# Antibody Mutations at the Interface with a Clostridial Acyl Carrier Protein

Target, an acyl carrier protein from Clostridia: MKEKILQICKNIDDTIDYSVDGLVDNGLLDSVTLIEIVSGLEDTLKISIPYEEISPENFNSIDAMIKMVTRYV

Starting antibody Fv, numbered sequentially along each chain: VH: EVQLVESGGGLVQPGGSLRLSCAASGLTSSKYASRWVRQAPGKGLEWVSLIYRKDTTYYADSVKGRFIISRHNSKNILYLQMNSLRAEDTAVYFCARLIPGKNLDVWGQGTAVTVSA VL: DIQLTQSPSFLSASVGDRVTITCRASQGVYFFLAWYQQKPGRAPKLLIYAVSNLDSGVPSRFSGSGSGTVFTLTISSLQPEDFATYYCQQDASYEGTFGQGTKLEIK

Predicted starting complex, target first:
Amino acid sequence: MKEKILQICKNIDDTIDYSVDGLVDNGLLDSVTLIEIVSGLEDTLKISIPYEEISPENFNSIDAMIKMVTRYV
Amino acid sequence: EVQLVESGGGLVQPGGSLRLSCAASGLTSSKYASRWVRQAPGKGLEWVSLIYRKDTTYYADSVKGRFIISRHNSKNILYLQMNSLRAEDTAVYFCARLIPGKNLDVWGQGTAVTVSA
Amino acid sequence: DIQLTQSPSFLSASVGDRVTITCRASQGVYFFLAWYQQKPGRAPKLLIYAVSNLDSGVPSRFSGSGSGTVFTLTISSLQPEDFATYYCQQDASYEGTFGQGTKLEIK
């Protein structure tokens, strides 16, 4: 799961260091990149992510993304 | 400490052209202006154009096909080429810096463009 | 295109009052909502980003809240220097649209 999510993120923008915390809070993910990542997660994992899950706490790290998506797979 | 300075505004007749420039100072990295926003006299703020990663550009419908956003190879100067100007393009034009996650945190003071016969 | 509608368009209040300005989006903007202050003849100044985060140097009397399509800017104790026009802006799309503005007059 971790490697799959990381590859989805890198396919959108490979210049970002996804190993850090605070991807949203520290301004590493802009809104467009984040929304593209959501679409990539949904398409690749064949899931639907509820609107309310799109939040800083769910996207501030790869581990946070893993926790969020595993609720829907 | 980061300052943005617009230039190139002025008085022009309908159908004319102007090129606006936005220079950044106080930074040597990729933190530079990427957006143009305008404000007609007595009116609110209106987004005009932006340049994004991989030099992808976007425009408001009101200026699409007439305005061209670009940036210098050094990435310290943002441009707006305005062609086929109309009276409704009369405004103060601001350049602004986008910090991902913080929106437009630095704005220039604006350059006035007047389109009048 | 995401439309932002602010209410009220004009607001008159006294020093020390609590003031609330509302921004309604035509569709969800997640947490990509910012507030700006603009004084006459000056460039806009970022106050709040990501709904509720104060930009550096912004007084703590300013606060933001909301989610989905409805967001608020609150000034807890109005000061004379808060006379300005306030704009919300969404950043959930490339368009980055602004609300029409709320002019705040101090009595």

All structures and binding effects described here were computed, not measured.

## 1. Three positions in CDR-L1

Light-chain G28E, F31V and F32Y were predicted to weaken binding greatly, so the starting design remained the template. Phe31 had rested against target Val24, Leu34, Ile54, Ser55 and Pro56, and Phe32 against Ser31, Leu34 and Ile35, while Gly28 only grazed Tyr51. The mutant could not be placed reliably. Shrinking one ring and adding a hydroxyl to the other may have spoiled this largely hydrophobic fit.

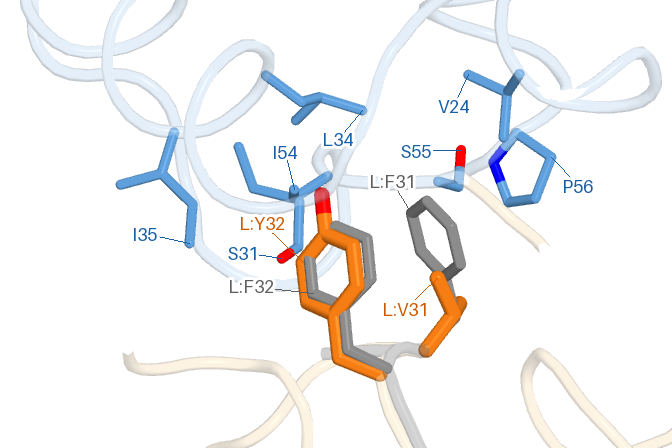
Light-chain F31V and F32Y overlaid on the template pose near target Val24, Leu34 and Ile35, with old side chains gray, new ones orange and target residues blue. Only one of the repeated predictions is pictured each time, with dashes for its possible hydrogen bonds; the text counts only contacts that most of the models share.

## 2. CDR-H2 and CDR-L3

With heavy-chain Y52R and light-chain D91G, predicted binding was essentially unchanged, and the template stayed. Arg52 kept the tyrosine's packing on target Val32 and hydrogen bond to Thr33, and met Asp30 with a salt bridge in place of a hydrogen bond and packing. Gly91 lost the aspartate's side-chain bond to target Ser31 but kept the backbone one. A gain and a loss may have cancelled, or both may have mattered little.

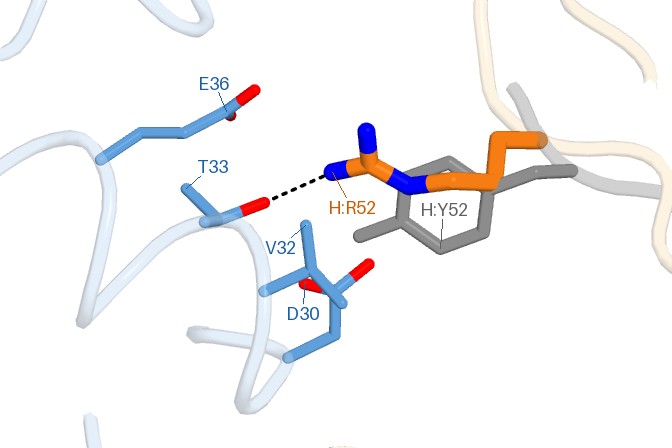
Heavy-chain Y52R beside target Asp30, Val32 and Thr33.

## 3. CDR-H3, CDR-L1 and CDR-L3

The mutant carrying heavy-chain P100A with light-chain F31Y and Y94E was predicted to bind far more weakly and was dropped. Pro100 had lain against target Gly27 and Asp30, Tyr94 against Val32, and Phe31 on its hydrophobic patch. No dependable complex emerged. Glutamate is a poor partner for valine and could also be repelled by Asp30, though any of the three mutations might have been responsible.

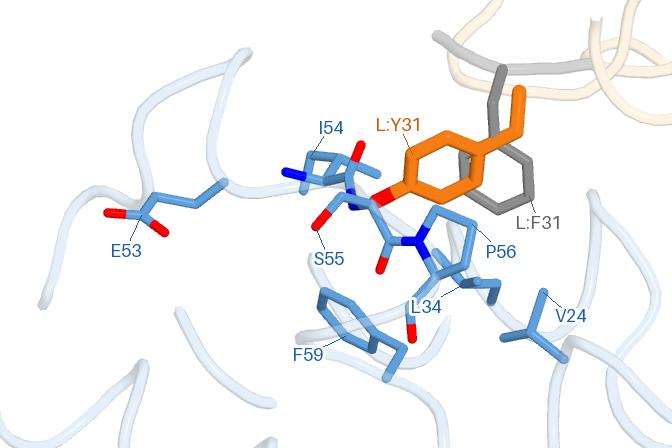
Light-chain F31Y superimposed on the template pose, with target Val24, Leu34, Ile54 and Pro56.

## 4. CDR-L1 and CDR-L3

Light-chain F32Q and A92M gave much weaker predicted binding, and neither was kept. Phe32 had covered target Ser31, Leu34 and Ile35, whereas Ala92 scarcely reached Ile35. The mutant's position was too uncertain to assign contacts. Trading an aromatic ring for a polar amide beside leucine and isoleucine was a plausible cause, but methionine's effect could not be separated from it.

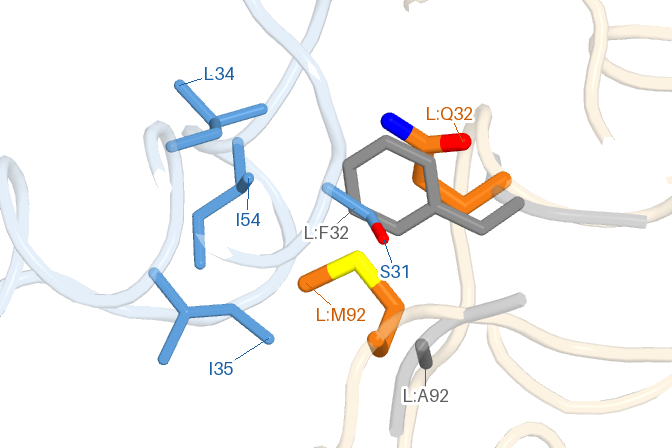
Light-chain F32Q and A92M near target Ser31, Leu34 and Ile35.

## 5. CDR-H2, CDR-L1 and CDR-L3

Combining heavy-chain R53S with light-chain F31Y and D91N produced a mutant predicted to bind much more weakly, which was set aside. Arg53 had formed a salt bridge with target Glu36 and a hydrogen bond to Thr33; serine has neither its charge nor its reach. Phe31's packing and Asp91's bonds to target Ser31 were also at stake. Without a trustworthy pose, the cause stayed unresolved.

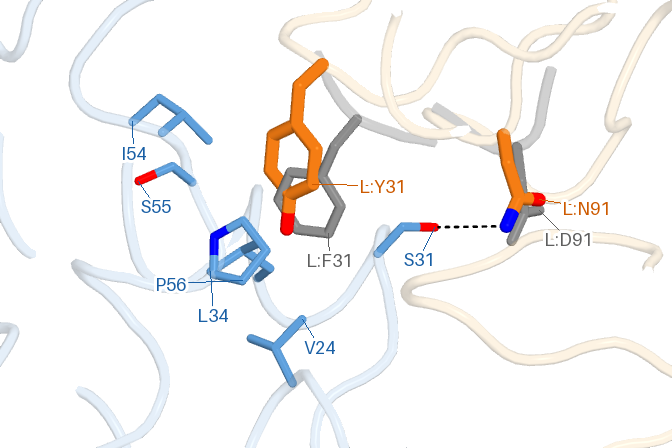
Light-chain F31Y and D91N with target Val24, Ser31, Leu34 and Ile54.

## 6. Neighbours in CDR-H2

Heavy-chain Y52W and R53E sharply weakened predicted binding, leaving the template as it was. Tyr52 had hydrogen-bonded to target Asp30 and Thr33, next to Arg53's salt bridge with Glu36. Again the binding mode was undefined. Tryptophan added bulk and removed the hydroxyl, while glutamate put negative charge against an acidic surface, probably inviting repulsion.

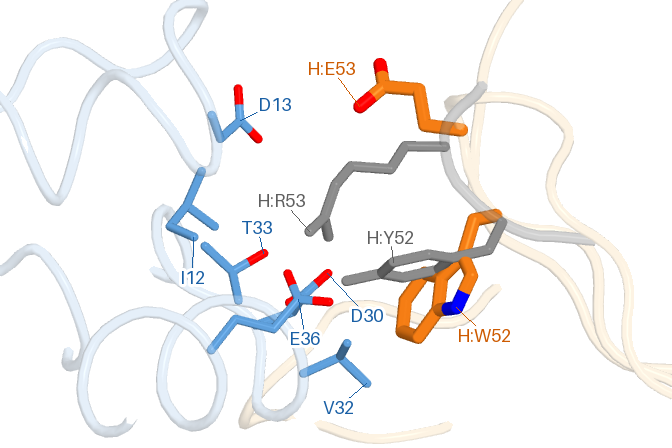
Heavy-chain Y52W and R53E laid onto the template pose near target Asp30, Thr33 and Glu36.

## 7. Neighbours in CDR-L3

The light-chain A92L and S93G mutant was predicted to bind far more tightly and became the template. Leu92 packed against target Ile35, which alanine had hardly touched. Gly93 made a backbone hydrogen bond to target Ser31, where serine had made no lasting contact.

Elsewhere, light-chain Tyr49 and Asn53 gained hydrogen bonds to target Asp25. Heavy-chain Pro100 loosened from Gly27 and Asp30, and light-chain Phe32 left Ile35. Leucine probably filled hydrophobic space while glycine let the backbone approach, but the credit belonged to the pair.

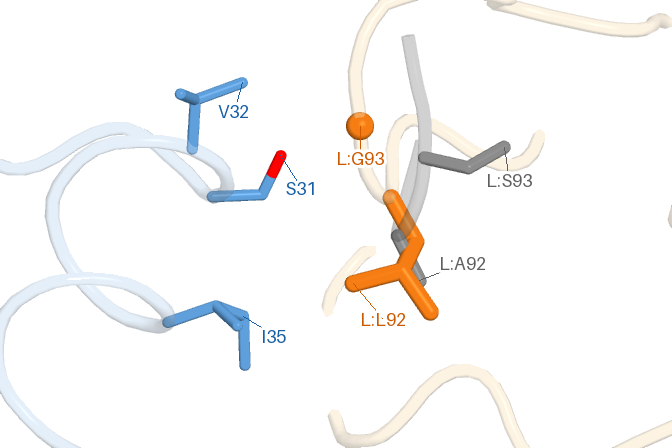
Light-chain A92L and S93G beside target Ser31, Val32 and Ile35.

## 8. CDR-L1 and CDR-L3

After light-chain Y30V and G93N, predicted binding was far weaker, and both were discarded. Val30 preserved the tyrosine's packing on target Tyr51 and Ile54 and its backbone bond to Tyr51, but no longer reached Ile35. Asn93 lost the backbone bond to target Ser31, consistent with this position needing glycine's flexibility or small size. New contacts from heavy-chain Arg53 to target Ile12 and Thr33 evidently did not compensate.

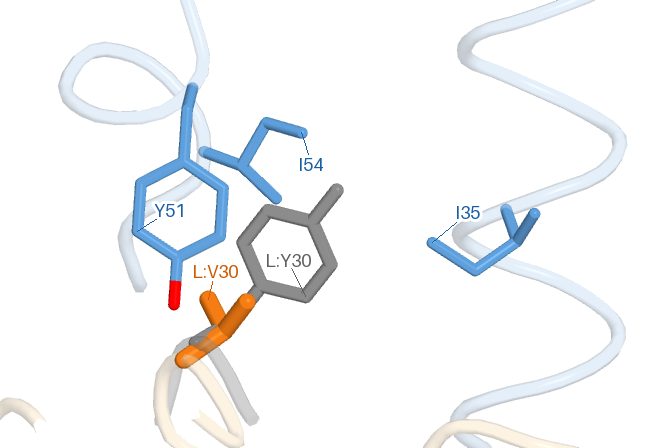
Light-chain Y30V with target Ile35, Tyr51 and Ile54.

## 9. Neighbours in CDR-L1

Light-chain F31Y and F32W yielded a mutant predicted to bind much more weakly than the template, which was retained. Tyr31 held only target Val24 and Pro56, giving up Leu34, Ile54 and Ser55. Trp32 kept Ser31 and Leu34, and added packing on Val24 and a hydrogen bond to the Ile54 backbone.

However, the antibody shifted, breaking the backbone bonds from light-chain Val29 and Tyr30 to target Tyr51, and the bond from Tyr49 to Asp25. The larger rings may have been too crowded to seat the loop as before.

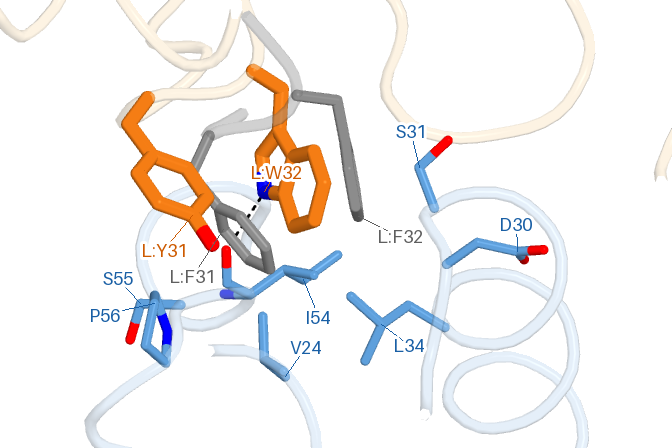
Light-chain F31Y and F32W among target Val24, Ser31, Leu34, Ile54 and Pro56.

## 10. CDR-H3 and CDR-L1

Heavy-chain L104G with light-chain Y30L was predicted to bind more weakly and was not carried forward. Gly104 forfeited leucine's packing on target Gly27. Leu30, like valine, maintained the contacts with target Tyr51 and Ile54 but missed Ile35, suggesting that an aliphatic side chain covered less of this patch than tyrosine. The light-chain bonds to target Asp25 also disappeared.

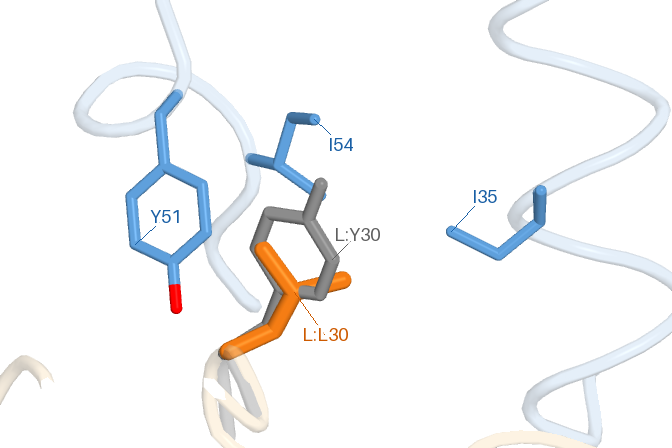
Light-chain Y30L beside target Ile35, Tyr51 and Ile54.

## 11. Neighbours in CDR-H2

Introducing heavy-chain Y52F and R53Y made predicted binding far weaker, so the template stood. Phenylalanine lacked the hydroxyl available for bonding to target Asp30 and Thr33, and tyrosine could not reproduce arginine's salt bridge with Glu36. Although no credible arrangement was found, the result fitted a need for hydrogen-bond donors and positive charge in this loop.

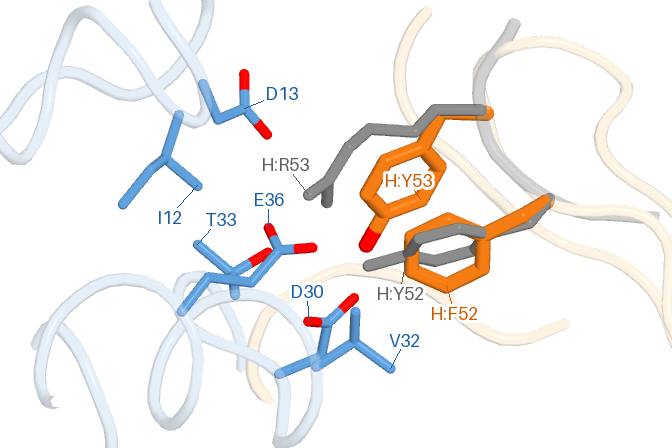
Heavy-chain Y52F and R53Y placed on the template pose near target Asp30, Thr33 and Glu36.

## 12. CDR-H2 and CDR-L1

The mutant with heavy-chain R53K and light-chain Y30D was predicted to bind far more weakly and was passed over. Lys53 retained the bond to target Thr33 and switched its salt bridge from Glu36 to Asp13. Asp30 of the light chain made none of tyrosine's contacts with target Ile35, Tyr51 and Ile54.

The antibody moved, picking up contacts with target Val32, Glu36 and Tyr51, while light-chain Phe31 lost Leu34 and Ile54 and Val29 lost its bond to Tyr51. Placing a carboxylate at a hydrophobic patch seemed the likelier problem.

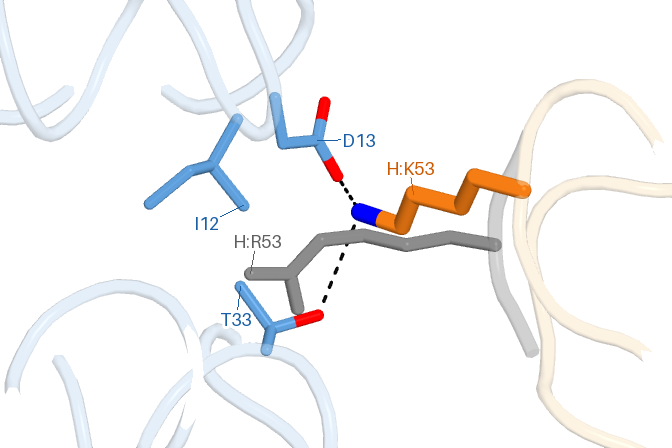
Heavy-chain R53K near target Asp13 and Thr33, with the template laid onto the new pose.

## 13. CDR-H2 and CDR-H3

Heavy-chain Y52R, I99L and P100G together were predicted to tighten binding, and this mutant became the template. Arg52 again formed a salt bridge with target Asp30 while keeping Val32 and Thr33. Leu99 brushed target Asn26 and Gly27, where isoleucine had made no stable contact. Gly100, like the proline before it, touched the target only lightly.

As the pose shifted, heavy-chain Arg53 exchanged target Thr33 and Glu36 for Thr15 and Asp13. Light-chain Gly68 gained a backbone bond to target Tyr51, and Tyr49 lost its bond to Asp25. Because Y52R had brought no net gain in mutant 2, a more flexible CDR-H3 may have contributed, though no mutation was isolated.

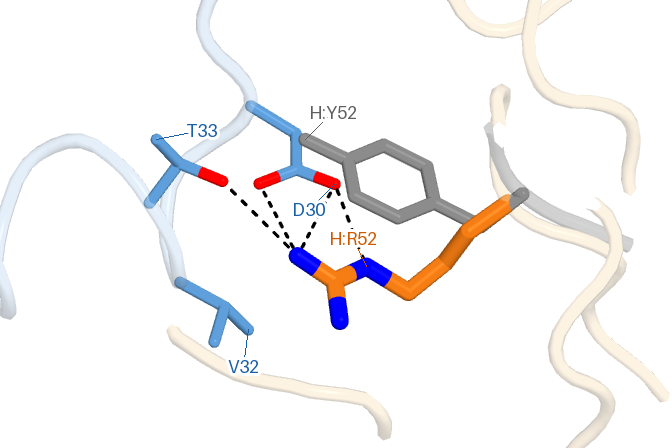
Heavy-chain Y52R with target Asp30, Val32 and Thr33, the previous template overlaid on the new pose.

## 14. CDR-H1 and CDR-L3

Heavy-chain S34M and light-chain G96A weakened predicted binding, and neither was adopted. Neither position had a persistent contact with the target before or after, so the contacts did not explain the result. The added bulk might have altered how the loops were supported.

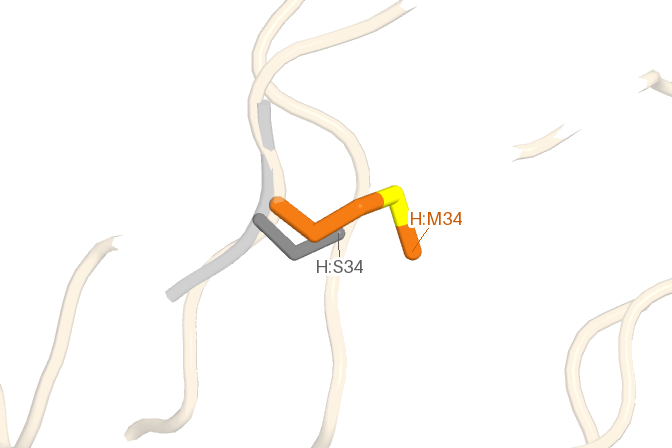
Heavy-chain S34M, with no target residue close enough to be drawn.

## 15. CDR-H2, CDR-L1 and CDR-L3

With heavy-chain T56S and light-chain Y30L and D91G, the antibody was predicted to bind more weakly, and the template was kept. Position 56 made no steady contact with either side chain, and Gly91 preserved aspartate's backbone bond to target Ser31. The visible loss was again at position 30, where leucine held target Tyr51 and Ile54 but not Ile35, making Y30L the leading suspect.

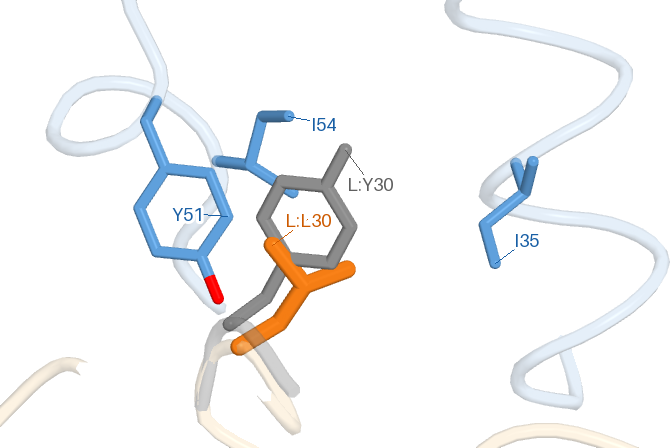
Light-chain Y30L near target Ile35, Tyr51 and Ile54.

## 16. CDR-H2 and CDR-L3

Heavy-chain R53V and K54Y with light-chain L92H were predicted to bind far more weakly than the template and were not retained. Arg53 and Lys54 had both formed salt bridges with target Asp13. Val53 made no lasting contact, while Tyr54 packed on Asp13 and hydrogen-bonded to Asp14. His92, though more polar than leucine, still lay against target Ile35.

Heavy-chain Arg52 gained a salt bridge with target Glu36, and light-chain Tyr49 regained its bond to Asp25 as Gly68 lost Tyr51. Removing the positive charges around target Asp13 probably outweighed the gains.

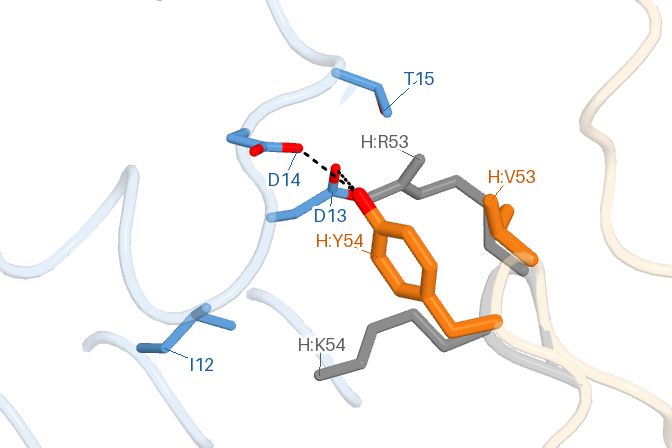
Heavy-chain R53V and K54Y near target Asp13, Asp14 and Thr15, with the template superimposed on the new pose.

## The final design and what the target wants

Mutant 13 was the best overall, with a confidently modelled interface and much tighter predicted binding than the starting design. It carried heavy-chain Y52R, I99L and P100G, and light-chain A92L and S93G.

Final sequence: VH: EVQLVESGGGLVQPGGSLRLSCAASGLTSSKYASRWVRQAPGKGLEWVSLIRRKDTTYYADSVKGRFIISRHNSKNILYLQMNSLRAEDTAVYFCARLLGGKNLDVWGQGTAVTVSA VL: DIQLTQSPSFLSASVGDRVTITCRASQGVYFFLAWYQQKPGRAPKLLIYAVSNLDSGVPSRFSGSGSGTVFTLTISSLQPEDFATYYCQQDLGYEGTFGQGTKLEIK

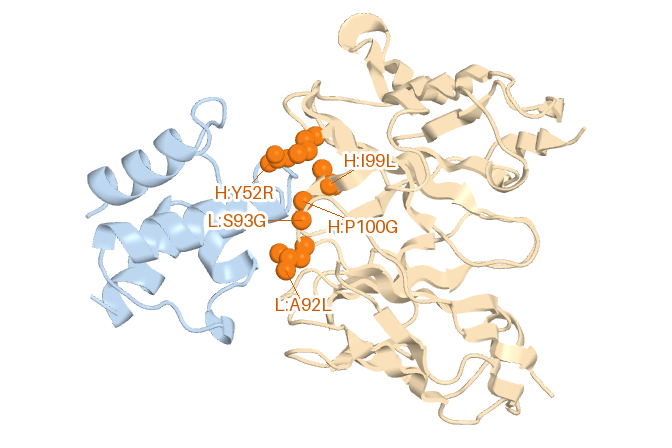
The final complex, with the target pale blue, the antibody pale orange and side chains that differ from the start as orange spheres.

The predictions favored aromatic light-chain residues on the target's hydrophobic surface: Tyr30 against Ile35, Tyr51 and Ile54, Phe31 between Val24, Leu34 and Pro56, and Phe32 over Ser31, Leu34 and Ile35. In CDR-L3, they favored leucine at 92 against target Ile35, paired with glycine at 93, while Tyr94 covered Val32. Backbone bonds completed the fit, from light-chain positions 91 and 93 to target Ser31, from 30 and 68 to Tyr51, and from heavy-chain Gly101 to Val24.

On the acidic side, they favored positive charge in heavy-chain CDR-H2, with Arg53 and Lys54 at target Asp13. Position 52 accepted tyrosine or arginine against target Asp30 and Thr33, and the best design combined arginine there with Leu99 and Gly100.

The predictions argued against shrinking, enlarging or adding polarity to the phenylalanines at light-chain 31 and 32, replacing Tyr30 with an aliphatic or acidic residue, restoring a side chain at 93, or removing positive charge from CDR-H2. Every mutant combined several mutations, so these single-position preferences remained inferences.